Student: Which surface of the target does this nanobody cover? The target is an AraC family transcriptional regulator from Bacteroidota, possibly just one domain of it.

Target sequence: MKFKQLLETNFRHQHTVAEYANLLNISSKTLVNHTNDAVLRTPLAIINDRIILEAKRLLLHSSLNVNEIGFQLGFDDASYFVKFFKKQVKRSPTEFRKLVS

Starting nanobody: QVQLQESGGGSVQPGGSLTLSCAASGYTLLLGVTGWFRQAPGKENEGVAAIDDLGDDTTYADSVKGRFTISRDNAKDTVYLRMNSLKPEDTAIYYCASGQGIDIDSRRYAYWGQGTQVTVSS

Structure prediction before any mutation:
Amino acid sequence: MKFKQLLETNFRHQHTVAEYANLLNISSKTLVNHTNDAVLRTPLAIINDRIILEAKRLLLHSSLNVNEIGFQLGFDDASYFVKFFKKQVKRSPTEFRKLVS
Amino acid sequence: QVQLQESGGGSVQPGGSLTLSCAASGYTLLLGVTGWFRQAPGKENEGVAAIDDLGDDTTYADSVKGRFTISRDNAKDTVYLRMNSLKPEDTAIYYCASGQGIDIDSRRYAYWGQGTQVTVSS
């Protein structure tokens, strides 16, 4: 899927549905319909899942601190990254790392 | 590279119990949702139960509610399906799978195990 390919190369810097719709030269509504028809998920959910997957991998397999992880994933402020992660995972990045170590 | 492996299948009398286990290699089940699915001969794949990455949320098919319990042991990186009050209609190959989003729709699961047979008969 072309959306998934663009996501894999861009997810660290492009976090919004509109950015991916622009890259695909389609409307955001068309992208929403496409992903819903294909996998029953919104493009935003798919984007957030990819960012969280990478955040978890970095927490599990690297020594990067939470600030460094947030910046690598395109968050301007580590506190926004912590809030985003906690909303998606229900644990802070620090809590997640401790639970799995 | 990613491999999921089920274990704990076997034959049991109606009313009996079995516990299935799912473990991963080249992957950790903490990266996503783990689900159990089953396929009886000549039937379509059916979602059974799912548990999120840390065990906070679970989902069950109506046909197994109250009889089956999904759980996880994060220290062992293992997910379990405890099956009580087994019936002949529970006979199937059971698969564990890993994906995103807490539900029992097979389209949300990217990694699948090879399956383990559960047979419930007199």
């Amino acid at each position: 899927m072309k959306f998934k390919q663009l996501l894999e190369t861009n997810f660290r810097h492009q976090h919004t549905v509109a950015e991916y719709a622009n890259l695909l030269n389609i409307s955001s509504k068309t992208l929403v319909n496409h992903t819903n028809d294909a996998v029953l998920r919104t493009p935003l959910a798919i984007i957030n899942d990819r960012i969280i997957l990478e955040a978890k991998r970095l927490l599990l397999h690297s020594s990067l601190n939470v600030n460094e992880i947030g910046f690598q994933l395109g968050f301007d402020d580590a506190s926004y990254f912590v809030k985003f992660f906690k909303k998606q995972v229900k644990r802070s990045p620090t809590e997640f790392r401790k639970l799995v170590s | 590279q990613v491999q999921l492996q089920e274990s704990g299948g076997g034959s049991v009398q109606p009313g009996g119990s079995l516990t299935l286990s799912c473990a991963a290699s080249g992957y950790t089940l903490l990266l996503g949702v783990t689900g159990w699915f089953r396929q009886a001969p000549g039937k379509e794949n059916e979602g059974v139960a799912a548990i999120d990455d840390l065990g906070d949320d679970t989902t069950y098919a109506d046909s197994v509610k109250g009889r089956f319990t999904i759980s996880r042991d994060n220290a062992k990186d293992t997910v379990y399906l405890r099956m009580n009050s087994l019936k002949p209609e529970d006979t199937a190959i059971y698969y564990c799978a890993s994906g995103q989003g807490i539900d029992i729709d097979s389209r949300r699961y990217a990694y699948w195990g090879q399956g383990t047979q559960v047979t419930v008969s007199s």

Tutor: A mostly helical surface, where the target's L53, L60, F96 and V100 offer hydrophobic patches among the charged R41, D49, K56, R57 and R91. Numbering is sequential along each chain, not by an antibody scheme. All structures and binding effects here are computed, and would need experiments to confirm them.

Student: Each trial builds on the incumbent, the best design so far. What does D53E+L54F+R107S do to the starting nanobody?

Tutor: It scores above the start and becomes the incumbent. In CDR2, E53 keeps the salt bridge to the target's K56 and also reaches its F96. L54 lay against the target's R91 and F96; the larger F54 adds V89, L99 and V100, plausibly filling that hydrophobic patch better. In CDR3, S107 touches the target's R41 where arginine touched L40. Elsewhere, the binder's Q100 gains a hydrogen bond to K56 and its R108 a salt bridge to D49, while its L30 and R108 lose backbone hydrogen bonds. No single replacement can take the credit.

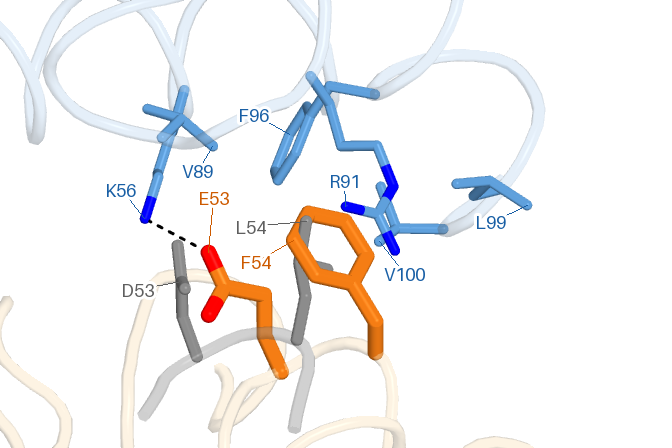
L54F and D53E near the target's K56, V89, F96 and V100, with old side chains gray, new ones orange and target residues blue. Here and below, any dashes link polar atoms that lie close in one sampled model; the text counts only contacts that most of the models share.

Student: What about T28S+L30R+A110D?

Tutor: Predicted binding is stronger, so all three carry forward. In CDR1, L30 only grazed the target, whereas R30 rests against its L60 and V100 and hydrogen-bonds to the V100 backbone. In CDR3, A110 had no lasting contact, but D110 forms a salt bridge with the target's R41. Either gain could matter. Position 28 just brushes the target's L60 and H61, before and after.

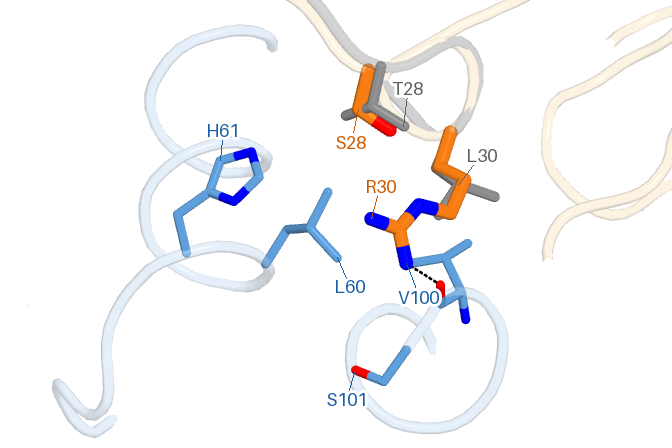
L30R and T28S beside the target's L60, H61, V100 and S101.

Student: And S28Y+D56E+D110I?

Tutor: That scores far below the incumbent. Y28 lies more fully against the target's L60 and H61, and E56 preserves the salt bridge to its R91, but I110 cannot pair with R41. The binder's R30, L31 and F54 also lose some packing. The missing charge pair is a suspect, though the bulky tyrosine could be disturbing its neighbours too.

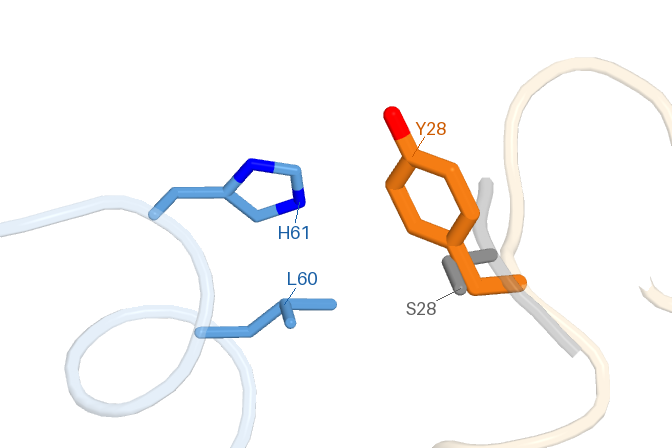
S28Y beside the target's L60 and H61.

Student: How does R108K fare?

Tutor: It scores about level, and the incumbent stays. In CDR3, R108 pairs with the target's D49 but also sits near the positive R41. K108 has no stable contact, so perhaps an attraction and a repulsion disappear together.

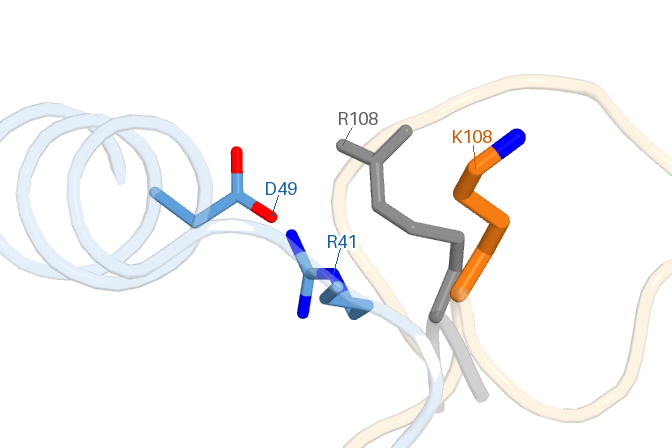
R108K with the target's R41 and D49.

Student: What happens with D110N?

Tutor: Predicted binding is weaker. Asparagine is about the size of aspartate but neutral, and the salt bridge to the target's R41 goes. The binder's Y111 also leaves the target's L53, while E53 picks up V100. This single replacement suggests that the negative charge at 110 is useful.

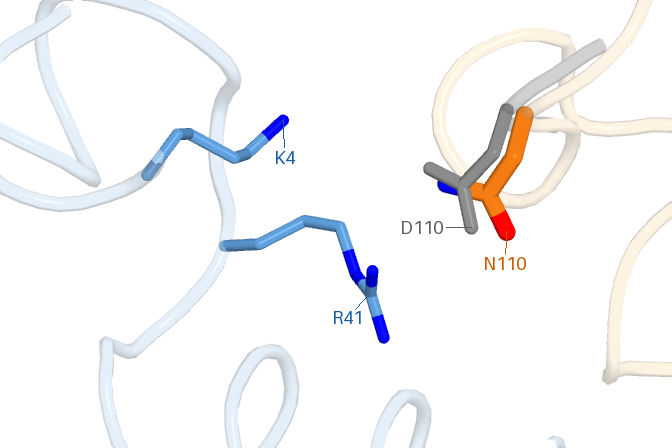
D110N with the target's K4 and R41.

Student: And E53Y?

Tutor: It scores far below the incumbent, with no reliable bound arrangement predicted. Tyrosine lacks the charge with which E53 pairs with the target's K56, and its ring may fit poorly. Both explanations are inferences, since there are no dependable new contacts to inspect.

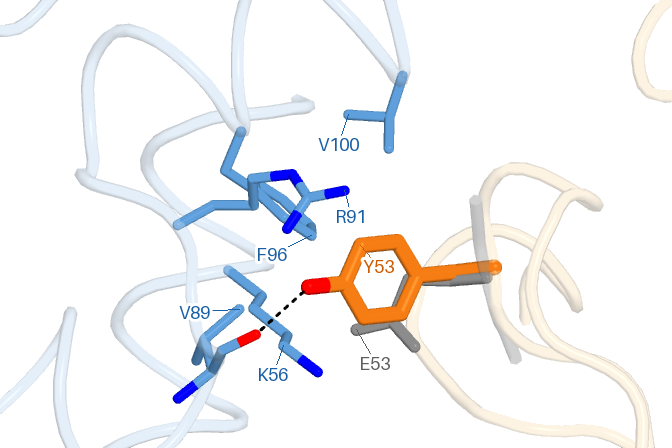
E53Y near the target's K56, V89, R91, F96 and V100.

Student: What does D52N do?

Tutor: It scores above the incumbent and takes its place. Neither aspartate nor asparagine at this CDR2 position holds a contact with the target, so the contacts don't explain the gain.

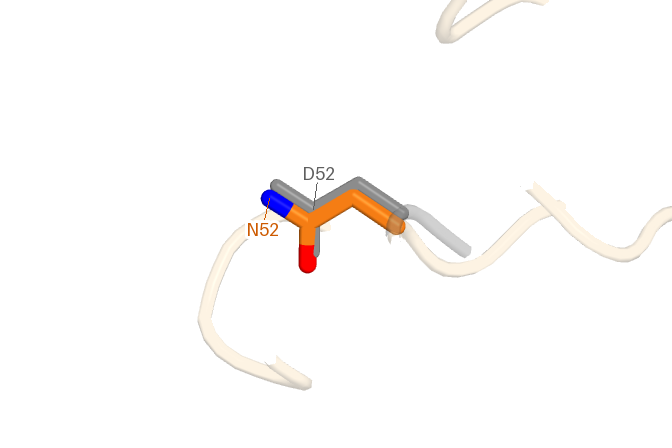
D52N, with no target residue close enough to be drawn.

Student: How about Y27S+G32P+S107W?

Tutor: Predicted binding is far weaker, and the model finds no convincing placement. The original residues touch the target only lightly: Y27 at L53 and R57, G32 at K56, and S107 at V39 and R41. Proline in place of flexible glycine might distort CDR1, but this trial cannot separate that from the other replacements.

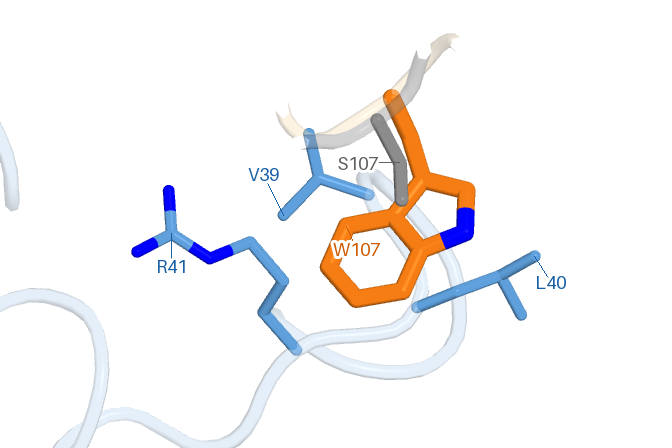
S107W beside the target's V39, L40 and R41.

Student: And Y27N+L31V+S107W?

Tutor: This variant scores below the incumbent. L31 nestles against the target's L53, K56, R57 and L60; the shorter V31 keeps the backbone hydrogen bond to K56 but no longer reaches L60. N27 skims the target's R57 and H61, and W107 settles against its V39 and L40. That added packing brings no net gain, and the blame remains unassigned.

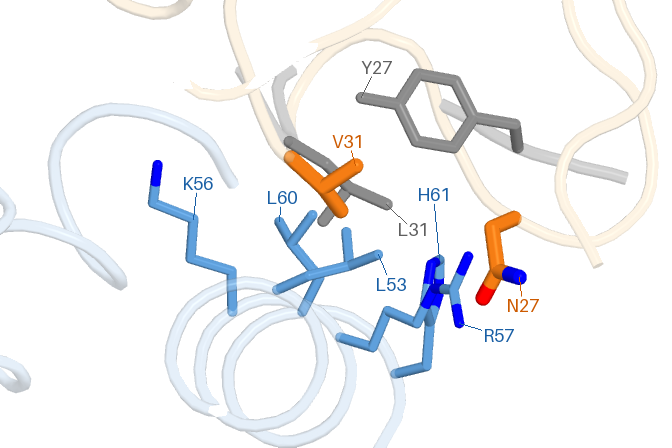
L31V and Y27N near the target's L53, K56, R57, L60 and H61.

Student: What is the outcome of F54T?

Tutor: Weaker predicted binding. F54 spans the target's V89, R91, F96, L99 and V100, while T54 retains only L99. The binder's L31 also loses its backbone hydrogen bond to K56. A small, polar side chain seems to leave this patch underfilled.

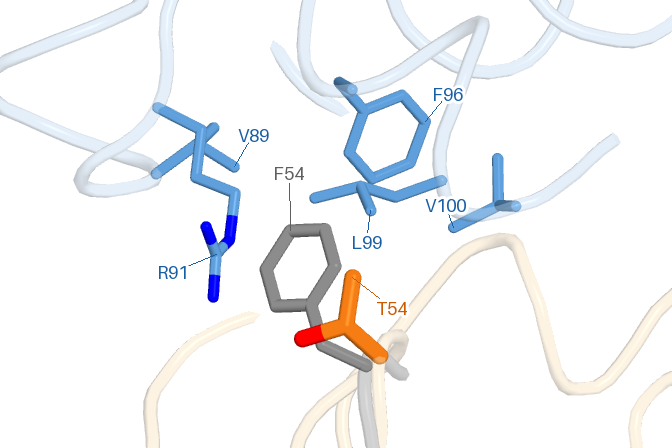
F54T among the target's V89, R91, F96, L99 and V100.

Student: What about L31W+D110Q+Y111F?

Tutor: Together they score far below the incumbent. W31 gives up side-chain packing on the target's K56 and L60, but gains packing and a hydrogen bond at H61. F111 meets the target's L53 just as tyrosine did. Q110 loses the salt bridge to R41, which echoes D110N, although it also removes a negative charge from near the target's D49.

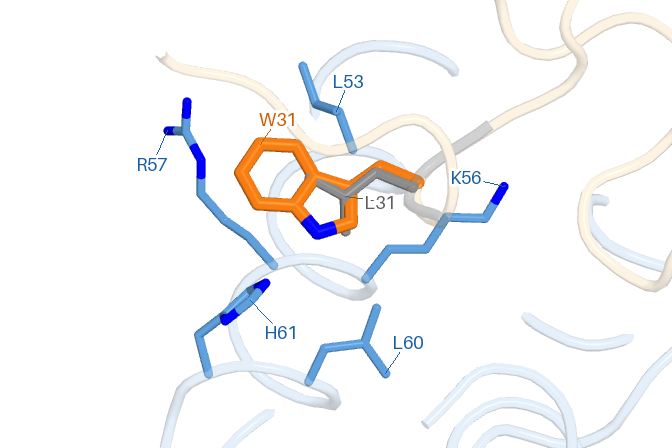
L31W with the target's L53, K56, R57, L60 and H61.

Student: And L31W alone?

Tutor: Predicted binding is essentially unchanged, so L31 stays. W31 again trades the target's K56 and L60 for H61, this time also losing the backbone hydrogen bond. The binder's Y27 gains packing on L53, while R30 leaves L60. These exchanges seem to balance, so the previous drop probably involves D110Q, Y111F or their combination with tryptophan.

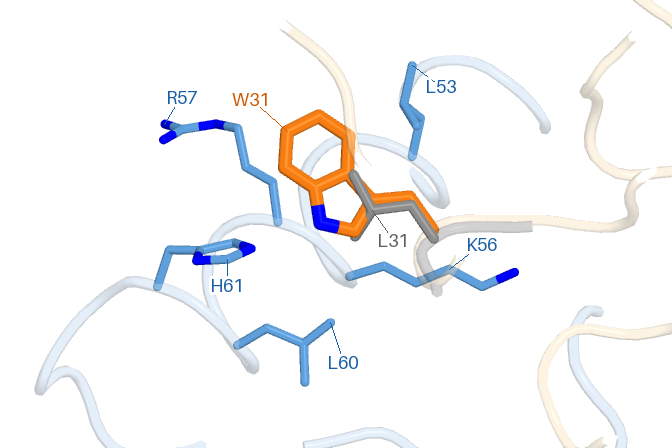
L31W on its own, beside the target's L53, K56, R57, L60 and H61.

Student: How does S28T+R30L+E53D compare?

Tutor: It scores far below the incumbent. All three restore starting residues. T28 remains marginal, and L30 loses arginine's firm packing and its hydrogen bond to the target's V100 backbone. D53 still pairs with the target's K56 but no longer reaches F96 or V100, and the binder's F54 slips off V100 too. Side-chain reach may matter at both 30 and 53.

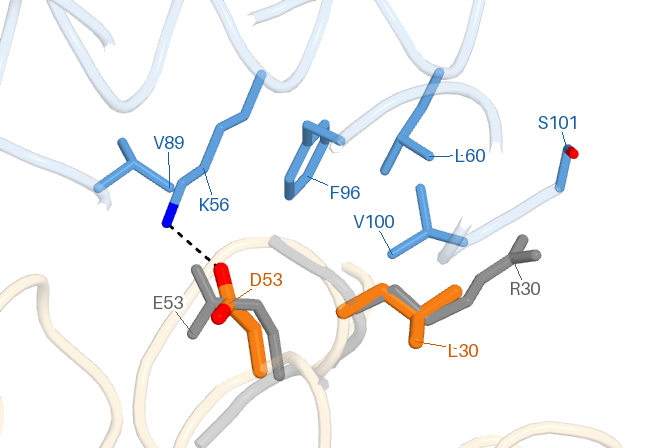
E53D and R30L near the target's K56, L60, F96 and V100.

Student: And R30M+L31D+E53D?

Tutor: Predicted binding is much weaker, without a trustworthy model of the complex. Methionine lacks arginine's hydrogen-bonding tip, and aspartate shortens the reach at 53. D31 puts a charge where leucine lay against the target's L53 and L60, which may be costly even with K56 and R57 nearby. Their individual shares are unknown.

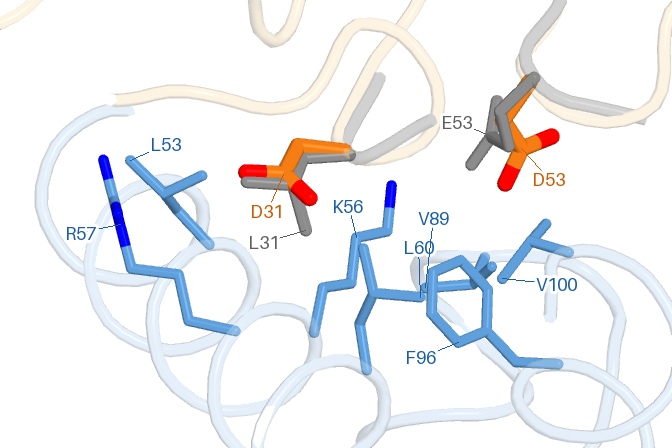
L31D and E53D near the target's L53, K56, R57 and F96, with the variant overlaid on the incumbent's pose.

Student: What does E53L do?

Tutor: It scores well below the incumbent, a large drop. The new leucine still touches the target's F96, but loses V100 and the salt bridge to K56. The binder's Y111 also loses the target's L53. Taken with E53Y, this suggests that hydrophobic packing cannot stand in for the acid.

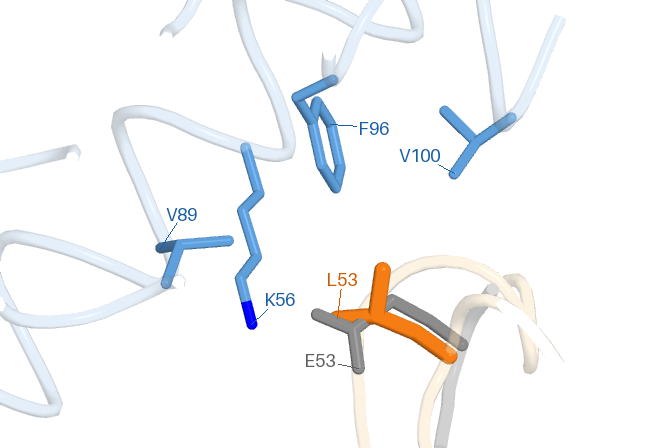
E53L beside the target's K56, V89, F96 and V100.

Student: How about F54Y?

Tutor: Predicted binding is weaker. Y54 keeps the target's R91, F96, L99 and V100 but loses V89. The added hydroxyl may be awkward in this largely nonpolar patch, shifting the ring.

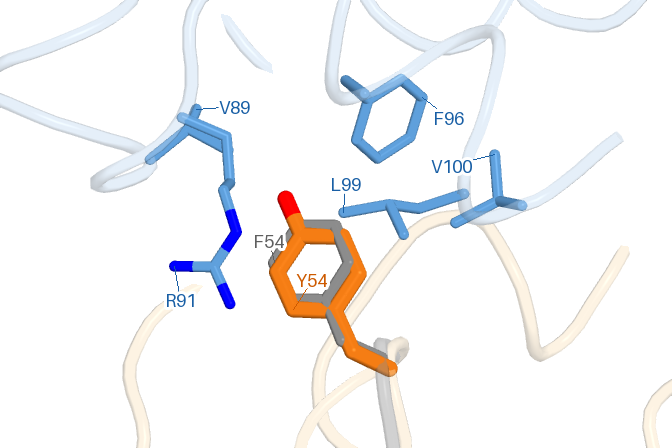
F54Y among the target's V89, R91, F96, L99 and V100.

Student: And R30I?

Tutor: It scores below the incumbent. I30 still touches the target's V100, but loses L60 and the hydrogen bond to the V100 backbone, and the binder's F54 loses V100. Arginine probably suits this spot because its long stem packs while its tip donates a hydrogen bond.

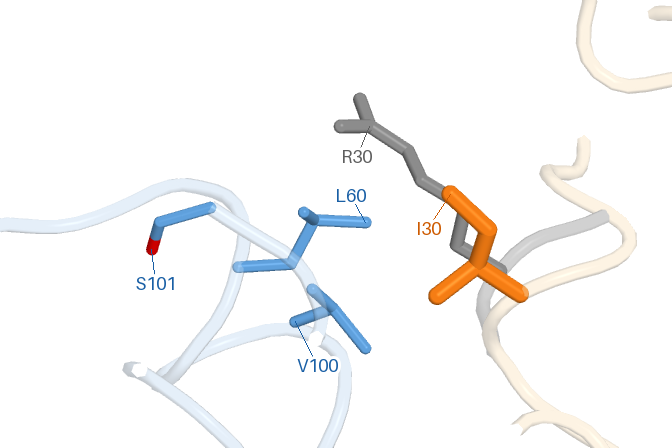
R30I beside the target's L60, V100 and S101.

Student: Which design is best overall?

Tutor: The one carrying T28S+L30R+D52N+D53E+L54F+R107S+A110D. It scores far above the start, although confidence in its predicted interface is only moderate.

Final nanobody: QVQLQESGGGSVQPGGSLTLSCAASGYSLRLGVTGWFRQAPGKENEGVAAINEFGDDTTYADSVKGRFTISRDNAKDTVYLRMNSLKPEDTAIYYCASGQGIDIDSSRYDYWGQGTQVTVSS

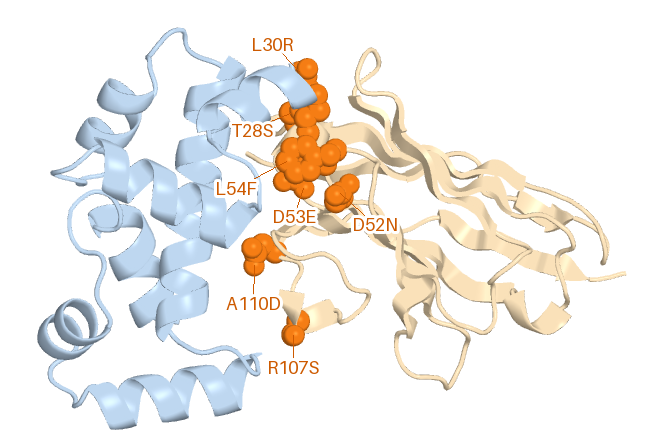
The whole final complex, with the target pale blue, the binder pale orange and side chains that differ from the start as orange spheres.

Student: So what does this target want from a binder?

Tutor: The predictions favor hydrophobic packing combined with well-placed charges. They prefer phenylalanine at binder position 54 for the patch around the target's V89, F96, L99 and V100, glutamate at 53 for K56, aspartate at 110 for R41, and arginine at 30 for L60 and the V100 backbone. Position 31 suits a sizeable hydrophobic residue against the target's L53 and R57, either leucine or tryptophan. Asparagine is preferred to aspartate at 52 for unexplained reasons, and 108 tolerates lysine. The binder's D56, Q100 and Y111 also meet the target, at R91, K56 and L53 respectively, but none is tested alone.

The predictions argue against removing the acids at 53 and 110, putting a small polar residue or a hydroxyl-bearing ring at 54, or exchanging the arginine at 30 for a purely hydrophobic side chain. Proline at 32, aspartate at 31 and extra bulk at 28 or 107 also warrant caution, though they appear only in combinations.